The target was a DUF1330 domain-containing protein from Desulfobacterales, possibly a single domain of it, with this sequence: MAFIEPTGRQLKKLSEMKHEGPIVMVNLLKLKKGGGQESYAKYSDASLKIVQKIGGRVIYFGKYMMPVIGDGDWDGVLLVEYPSIEAFFEMVNSPEYKATVHHRSEALEDSRLWATRPIA

The site lay where a helical stretch meets several strands, with aromatic and aliphatic side chains among polar and charged ones. The binder was a 123-residue nanobody that started as: QVQLVESGGGLVQAGGSLRLSCAASGSISVINVWGWYRQAPGKERELVAAILIGDRIIYADSVKGRFTISRDNAKNTVYLQMNSLKPEDTAVYYCNFRNFSIGKILTGPDAYWGKGTPVTVSS

Folding the sequences together gives this model.
Amino acid sequence: MAFIEPTGRQLKKLSEMKHEGPIVMVNLLKLKKGGGQESYAKYSDASLKIVQKIGGRVIYFGKYMMPVIGDGDWDGVLLVEYPSIEAFFEMVNSPEYKATVHHRSEALEDSRLWATRPIA
Amino acid sequence: QVQLVESGGGLVQAGGSLRLSCAASGSISVINVWGWYRQAPGKERELVAAILIGDRIIYADSVKGRFTISRDNAKNTVYLQMNSLKPEDTAVYYCNFRNFSIGKILTGPDAYWGKGTPVTVSS
């Protein structure tokens, strides 16, 4: 089964974490053939403007090559820094984000989204 | 499409300073990077300085401590402050701008080059 959209349980768990300071979201993306790249562009063109508005930024964007250890078949890896957990939720709860998020769901064959805290 | 306009070059004596500017207009994406390159007569074009994703800055060893790259996101403009200029810095300086669309991950970024601005450092 592909993993595209977050569950309510995982979002609630994240919102209840006691963490101050920035977070980095690790995105692994597998695009659908025949239009996935175009759909993801619609999503990212809109959503990255929202990210910038709330103080976030893209800190890494890479084209997937191969798994050196383990398995995996991806197209890209995107790391997005948010100034706080609250800033992430400000974005995902905004009307502007909600208006564009369907383009992400339409674009992806599979994905991972991991919340991390920067140590260095 | 993106258009680049460079300015700030010219003739200067060794030890002097110049500030180059490059302004981008048109379809500017949120994810973008800047570079300054130079090409002396009979030489290959070489990287001088760049602002990469995540605001990571790199310099060629030959200019470290003398040149400073910076940008003004509101003006979509990159700058190169060149201090303690040497005759060896004489070249045509080119700005490079790269727009990234995450949706175009398979095709890569759109890259744009300025027309170049000559810098001559006299002894």

All structures, and every verdict of stronger, weaker or unchanged binding, were computational predictions rather than measurements. Numbering is sequential along each chain and follows no antibody scheme.

At the start, the binder's CDR1 loop rested on target Leu48, Lys49 and Val58, and CDR2 lay along the strand from Arg57 to Ile59. CDR3 spanned both helix and strands, around target Tyr40 and Phe61. Each step was made from the best design so far, called the reference, and its outcome was computed relative to that design.

Step 1 made I53V in CDR2, where the isoleucine had rested on target Val58 and Ile59. The design ranked about level with the reference, which was kept. Valine held Val58 but no longer reached Ile59, and binder Ile102 lost target Leu48. These contacts seemed to matter little in this setting.

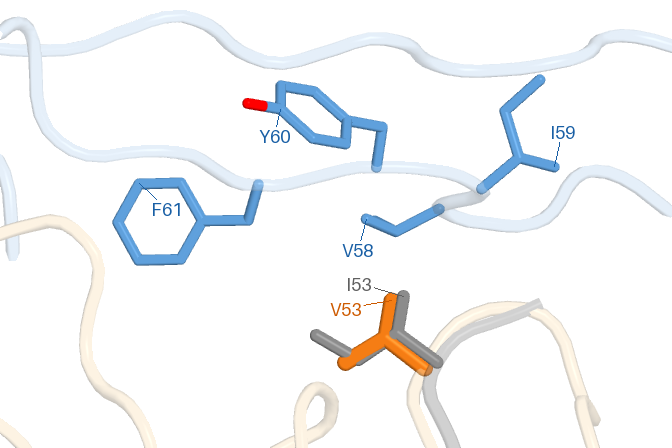
I53V beside target Val58, Ile59, Tyr60 and Phe61, with the old side chain in gray, the new one in orange and target residues in blue. Dashes in these pictures mark polar contacts in a single prediction; the discussion ignores those that don't recur across predictions.

Step 2 tried V30Y in CDR1, replacing a valine that sat against target Leu48 and Lys49. Predicted affinity was lower, and Val30 stayed. The complex could not be modelled reliably, so crowding of the helix by the larger ring remained a guess.

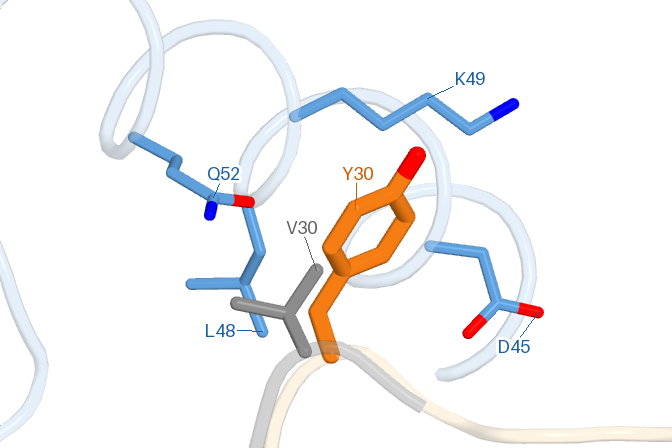
V30Y with target Asp45, Leu48, Lys49 and Gln52.

Step 3 combined R98E, I102V and L106N in CDR3. Arg98 had no consistent partner, Ile102 nestled among target Tyr40, Ser44, Leu48, Phe61 and Leu78, and Leu106 leaned on target Gln37. The calculation disfavored the set, and it was dropped. No dependable pose emerged, and the charge reversal could not be separated from the two losses of hydrophobic bulk.

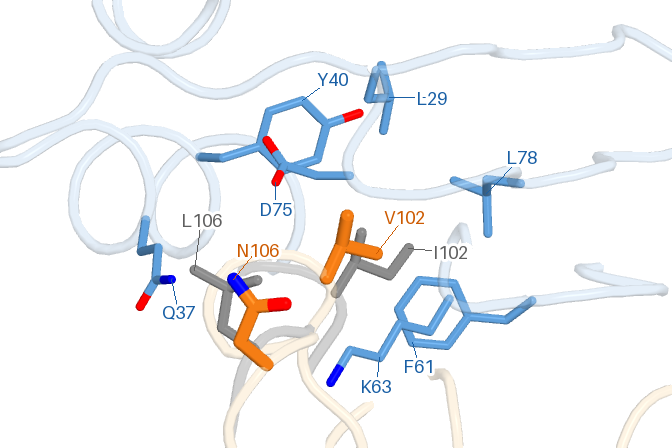
I102V and L106N among target Gln37, Tyr40, Phe61, Lys63, Asp75 and Leu78.

Step 4 combined I102P, K104Y and L106N. Ile102 and Leu106 had the contacts just described, while Lys104 only grazed target Gln37. The modelled interaction got stronger, and all three substitutions entered the reference. Pro102 kept target Tyr40, Ser44 and Phe61, Tyr104 lay against Gln37 and Ala41, and Asn106 lightly met Lys63 and Asp75. Proline may have stiffened the loop while the tyrosine ring covered more of the helix, although this step alone could not apportion credit.

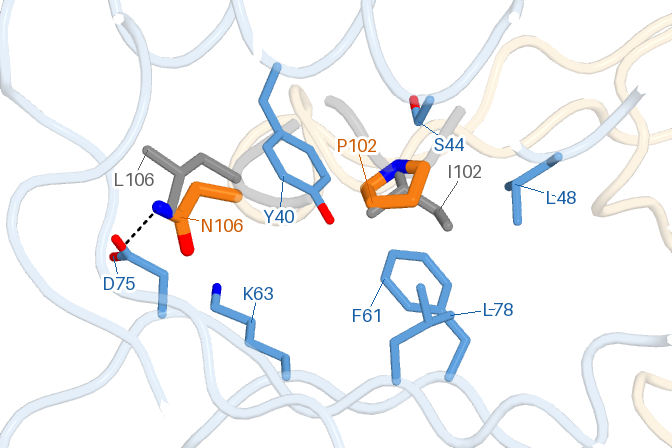
I102P and L106N with target Tyr40, Ser44, Leu48, Phe61, Lys63, Asp75 and Leu78.

Step 5 introduced S101Y at a CDR3 serine that skimmed target Ala41, Ser44 and Phe61. The variant ranked lower and was set aside. Tyrosine retained only a faint contact with Phe61, suggesting that the ring found no useful place to sit.

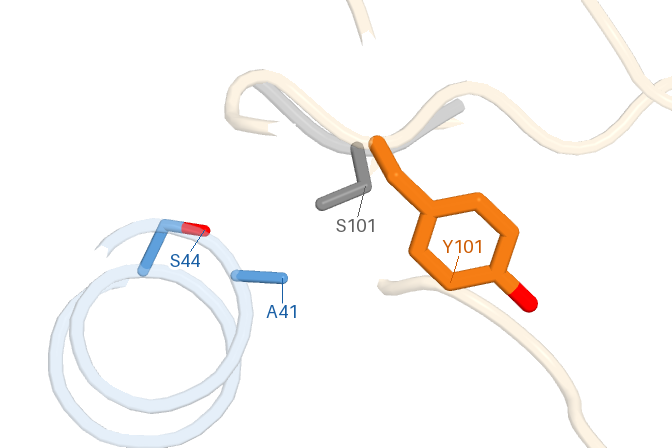
S101Y near target Ala41 and Ser44.

Step 6 repeated I53V, now with the isoleucine touching target Val58, Ile59, Tyr60 and Phe61. Predicted affinity was higher, and Val53 was carried forward. It kept all those partners except Phe61, so added contact did not explain the gain. The shorter side chain may have suited the strand better once CDR3 had changed, since the same substitution had been neutral before.

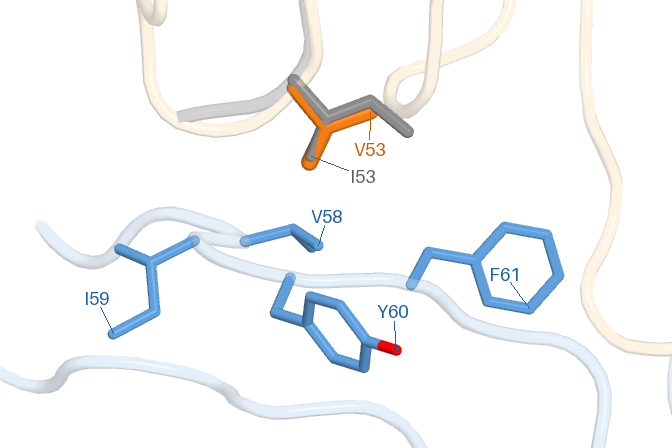
I53V against the target strand from Val58 to Phe61.

Step 7 made S101T, again replacing the serine that lightly touched target Ala41, Ser44 and Phe61. The modelled interaction got weaker, so serine remained. Threonine pressed on Ala41, and binder Asn106 switched its hydrogen bond from target Asp75 to Lys63. Even one extra methyl group appeared able to shift the loop.

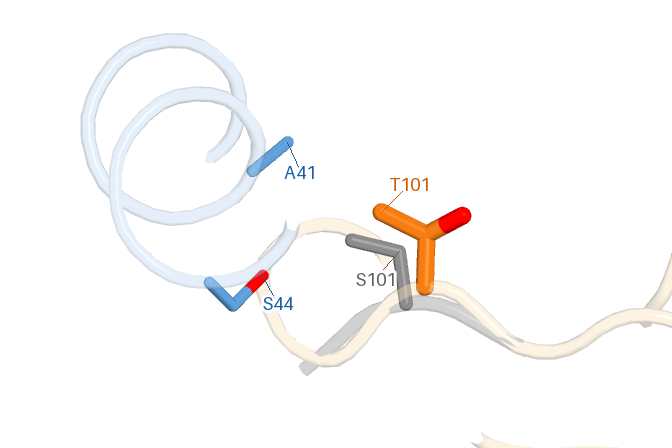
S101T next to target Ala41 and Ser44.

Step 8 tested G54D in CDR2, where glycine had brushed target Arg57, Val58 and Ile59. The design ranked far lower and was discarded. Asp54 made a backbone hydrogen bond to Arg57 and contacted Ile59, but formed no salt bridge. Meanwhile binder Val53 lost target Ile59 and Tyr60, and binder Ile31 lost Phe61. Making room for a side chain probably disturbed the neighboring hydrophobic contacts.

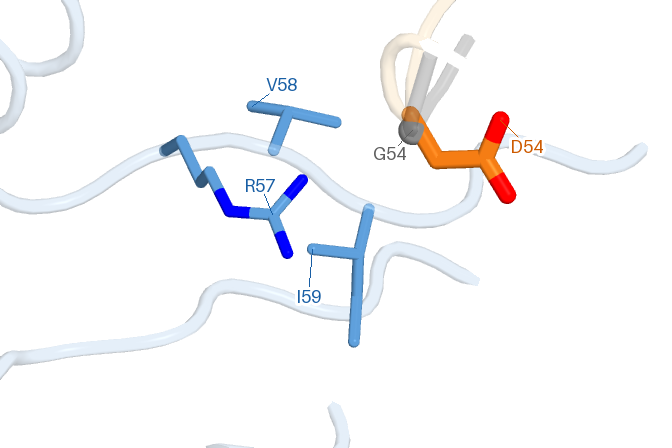
G54D alongside target Arg57, Val58 and Ile59.

Step 9 brought together G54Q, D55E and I105L. Gly54 had lain loosely along that same strand, Asp55 just reached target Arg57, and Ile105 rested on target Phe61, Lys63 and Asp75. Predicted affinity was much lower, leaving the reference unchanged. The pose was too uncertain to interpret. Losing the glycine was a plausible cause, given step 8, but was not isolated here.

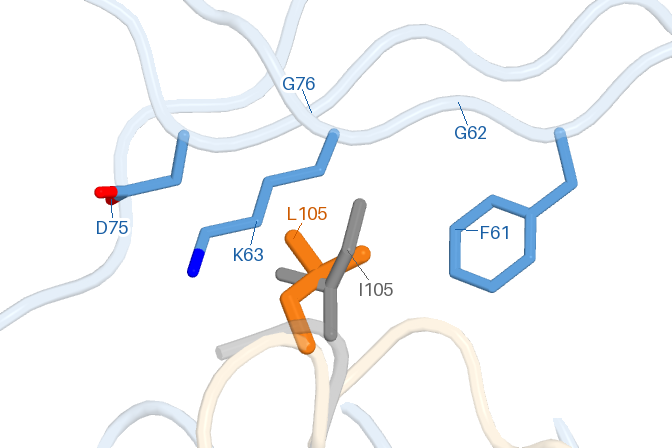
I105L with target Phe61, Gly62, Lys63, Asp75 and Gly76.

Step 10, Y104K, restored the original lysine in place of the tyrosine lying on target Gln37 and Ala41. The calculation disfavored it, and Tyr104 was retained. Lysine scarcely reached Gln37, and binder Asn106 lost its hydrogen bond to target Asp75. This single reversal showed that the tyrosine contributed in its own right, probably by offering the helix a broad, rigid surface.

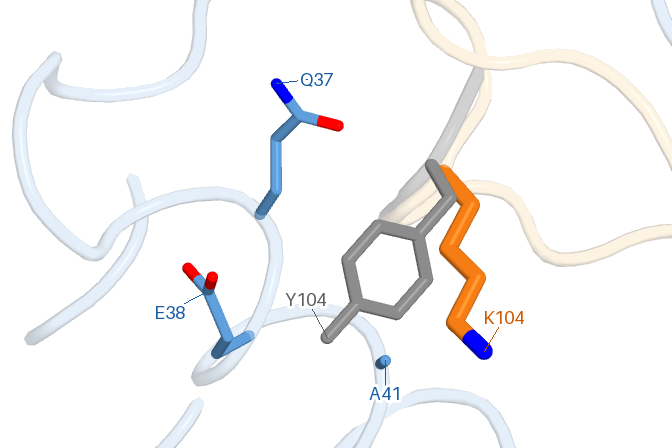
Y104K facing target Gln37, Glu38 and Ala41.

Step 11 made V30S, P102V and G103A. Val30 had contacted target Leu48, Lys49 and Gln52, Pro102 sat on Tyr40, Ser44 and Phe61, and Gly103 passed close to the target's Leu31, Gln37, Tyr40 and Ala41. The modelled interaction became much weaker, and none was kept. Ser30 held only Leu48, while Val102 traded Ser44 for target Leu78. Ala103 pressed against Gln37, Tyr40 and Ala41, with a backbone hydrogen bond to Gln37, and binder Asn106 swapped target Asp75 for Lys63. Lost hydrophobic cover in CDR1, a reshaped CDR3, or both could have been responsible.

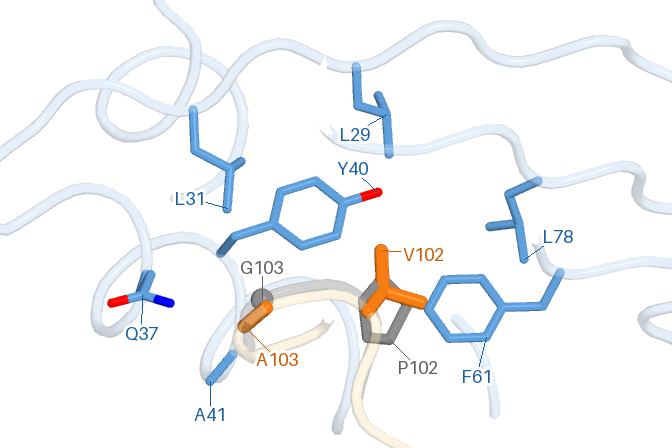
P102V and G103A amid target Leu29, Leu31, Gln37, Tyr40, Ala41, Phe61 and Leu78.

Step 12 tried S101K at the serine bordering target Ala41, Ser44 and Phe61. It ranked far below the reference and was dropped. Lysine formed a salt bridge with target Asp45, but the hydrogen bond from binder Asn106 to target Asp75 disappeared. The charge pair apparently could not repay the cost of a larger residue at this point in the loop.

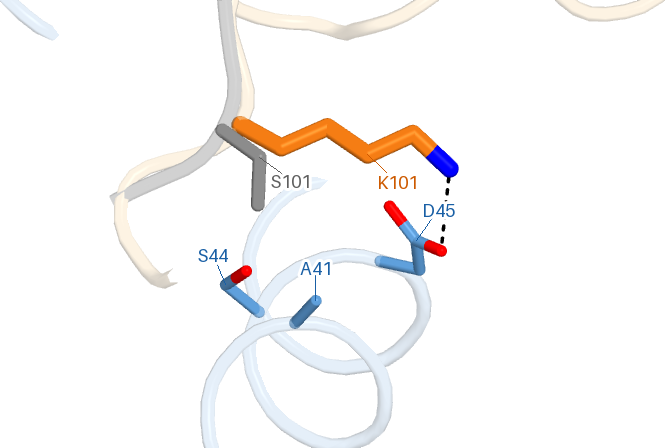
S101K with target Ala41, Ser44 and Asp45.

Step 13 introduced G103I, where glycine had made glancing contact with target Leu31, Gln37, Tyr40 and Ala41. Predicted affinity fell, and Gly103 stayed. Isoleucine settled among target Tyr40, Ser44, Leu48, Phe61 and Leu78, with backbone hydrogen bonds to Gln37 and Ser44. Binder Pro102 moved off Tyr40 and Ser44 onto Ala41 and Asp45, while binder Ile105 gained target Leu29 and binder Ile31 lost Phe61. The new side chain seemed to take the proline's place, at a cost to the overall fit.

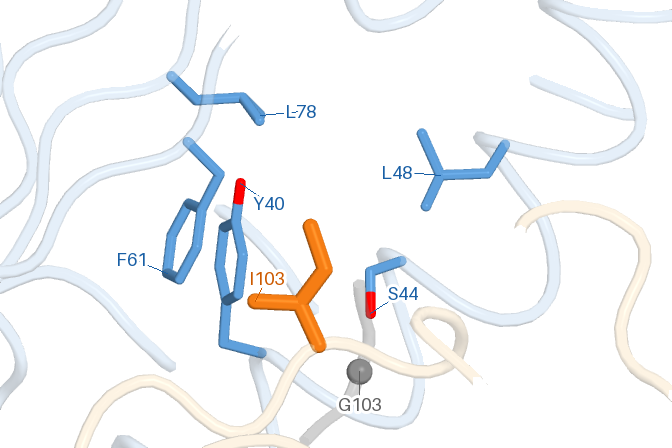
G103I, with the old binder overlaid on the new pose, beside target Tyr40, Ser44, Leu48, Phe61 and Leu78.

Step 14 combined I31N, P102I and Y104F. Ile31 had lain on target Leu48, Val58 and Phe61, Pro102 on Tyr40, Ser44 and Phe61, and Tyr104 on Gln37 and Ala41. The calculation strongly disfavored the combination, and the reference stood. No trustworthy pose was obtained. Placing a polar asparagine against a hydrophobic patch was one possible cause, but either CDR3 substitution could have contributed.

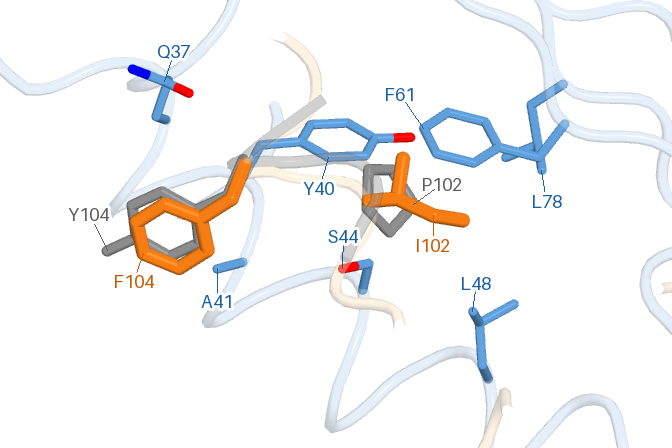
P102I and Y104F with target Gln37, Tyr40, Ala41, Ser44, Leu48, Phe61 and Leu78.

Step 15 made S29R in CDR1, at a serine with no lasting contact with the target. The design ranked higher and became the reference. Arg29 formed a salt bridge with target Asp45. Lys101 had reached the same aspartate in step 12, but arginine did so from a previously unused position, which probably let it add an attraction without unsettling CDR3.

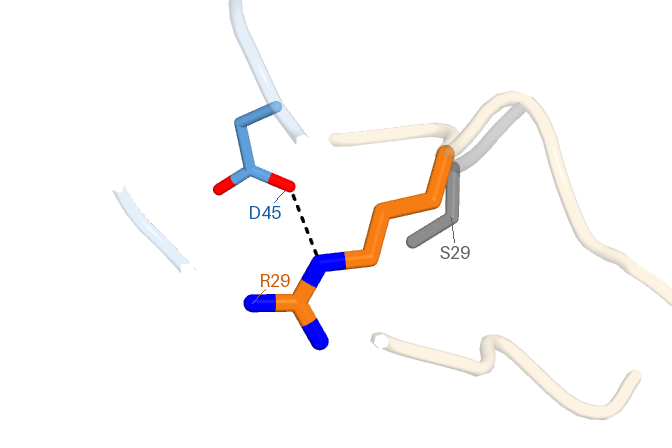
S29R and target Asp45.

Step 16 tested F100R, S101N and Y104H together. Phe100 had rested on target Phe61, Ser101 grazed Ala41, Ser44 and Phe61, and Tyr104 covered Gln37, Glu38 and Ala41. Predicted affinity was far lower, and the set was not adopted. Arg100 found no stable partner. Asn101 sat on Ala41 and hydrogen-bonded to its backbone and to target Ser44 and Asp45, while His104 kept Ala41 and hydrogen-bonded to Glu38. Elsewhere in the binder, Gly54 and Pro102 gained contacts, but Ile31 lost target Phe61 and Asn106 lost its bond to target Asp75. The new polar bonds seemingly did not make up for the lost aromatic packing, though no single substitution could be blamed.

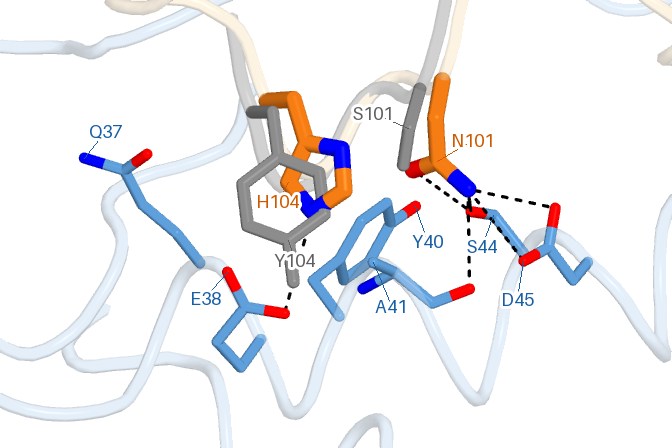
S101N and Y104H along target Gln37, Glu38, Tyr40, Ala41, Ser44 and Asp45.

The best design overall was the reference from step 15, carrying S29R, I53V, I102P, K104Y and L106N. It ranked far above the start, and its interface was predicted with confidence. Its sequence was: QVQLVESGGGLVQAGGSLRLSCAASGSIRVINVWGWYRQAPGKERELVAAILVGDRIIYADSVKGRFTISRDNAKNTVYLQMNSLKPEDTAVYYCNFRNFSPGYINTGPDAYWGKGTPVTVSS

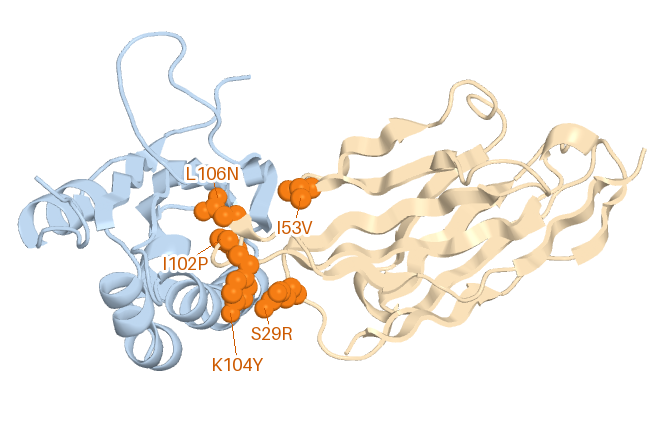
The whole final complex, with the target in pale blue, the binder in pale orange and side chains that differ from the start as orange spheres.

Taken together, the predictions favored hydrophobic cover centered on target Phe61, which binder Ile31, Phe100, Pro102 and Ile105 all contacted. Compact aliphatic side chains extended that cover, with binder Val30 on the helix at target Leu48 and binder Val53 on the strand from target Val58 to Tyr60. At binder position 104, a tyrosine ring over target Gln37, Glu38 and Ala41 was preferred to lysine. Polar contacts completed the modelled interface, joining binder Arg29 to target Asp45, Asn106 to Asp75 and Thr107 to Gln37, although only the arginine was tested alone.

The calculation disfavored every larger replacement tried for binder Ser101, Gly54 and Gly103, as well as tyrosine at position 30. Combinations that put polar or charged residues at binder positions 30, 31 or 100 also ranked far lower. New hydrogen bonds and salt bridges did not help when established contacts were lost alongside them. The predictions favored keeping the small loop residues small, preserving the hydrophobic center, and reaching target Asp45 with a positive charge from an otherwise free position.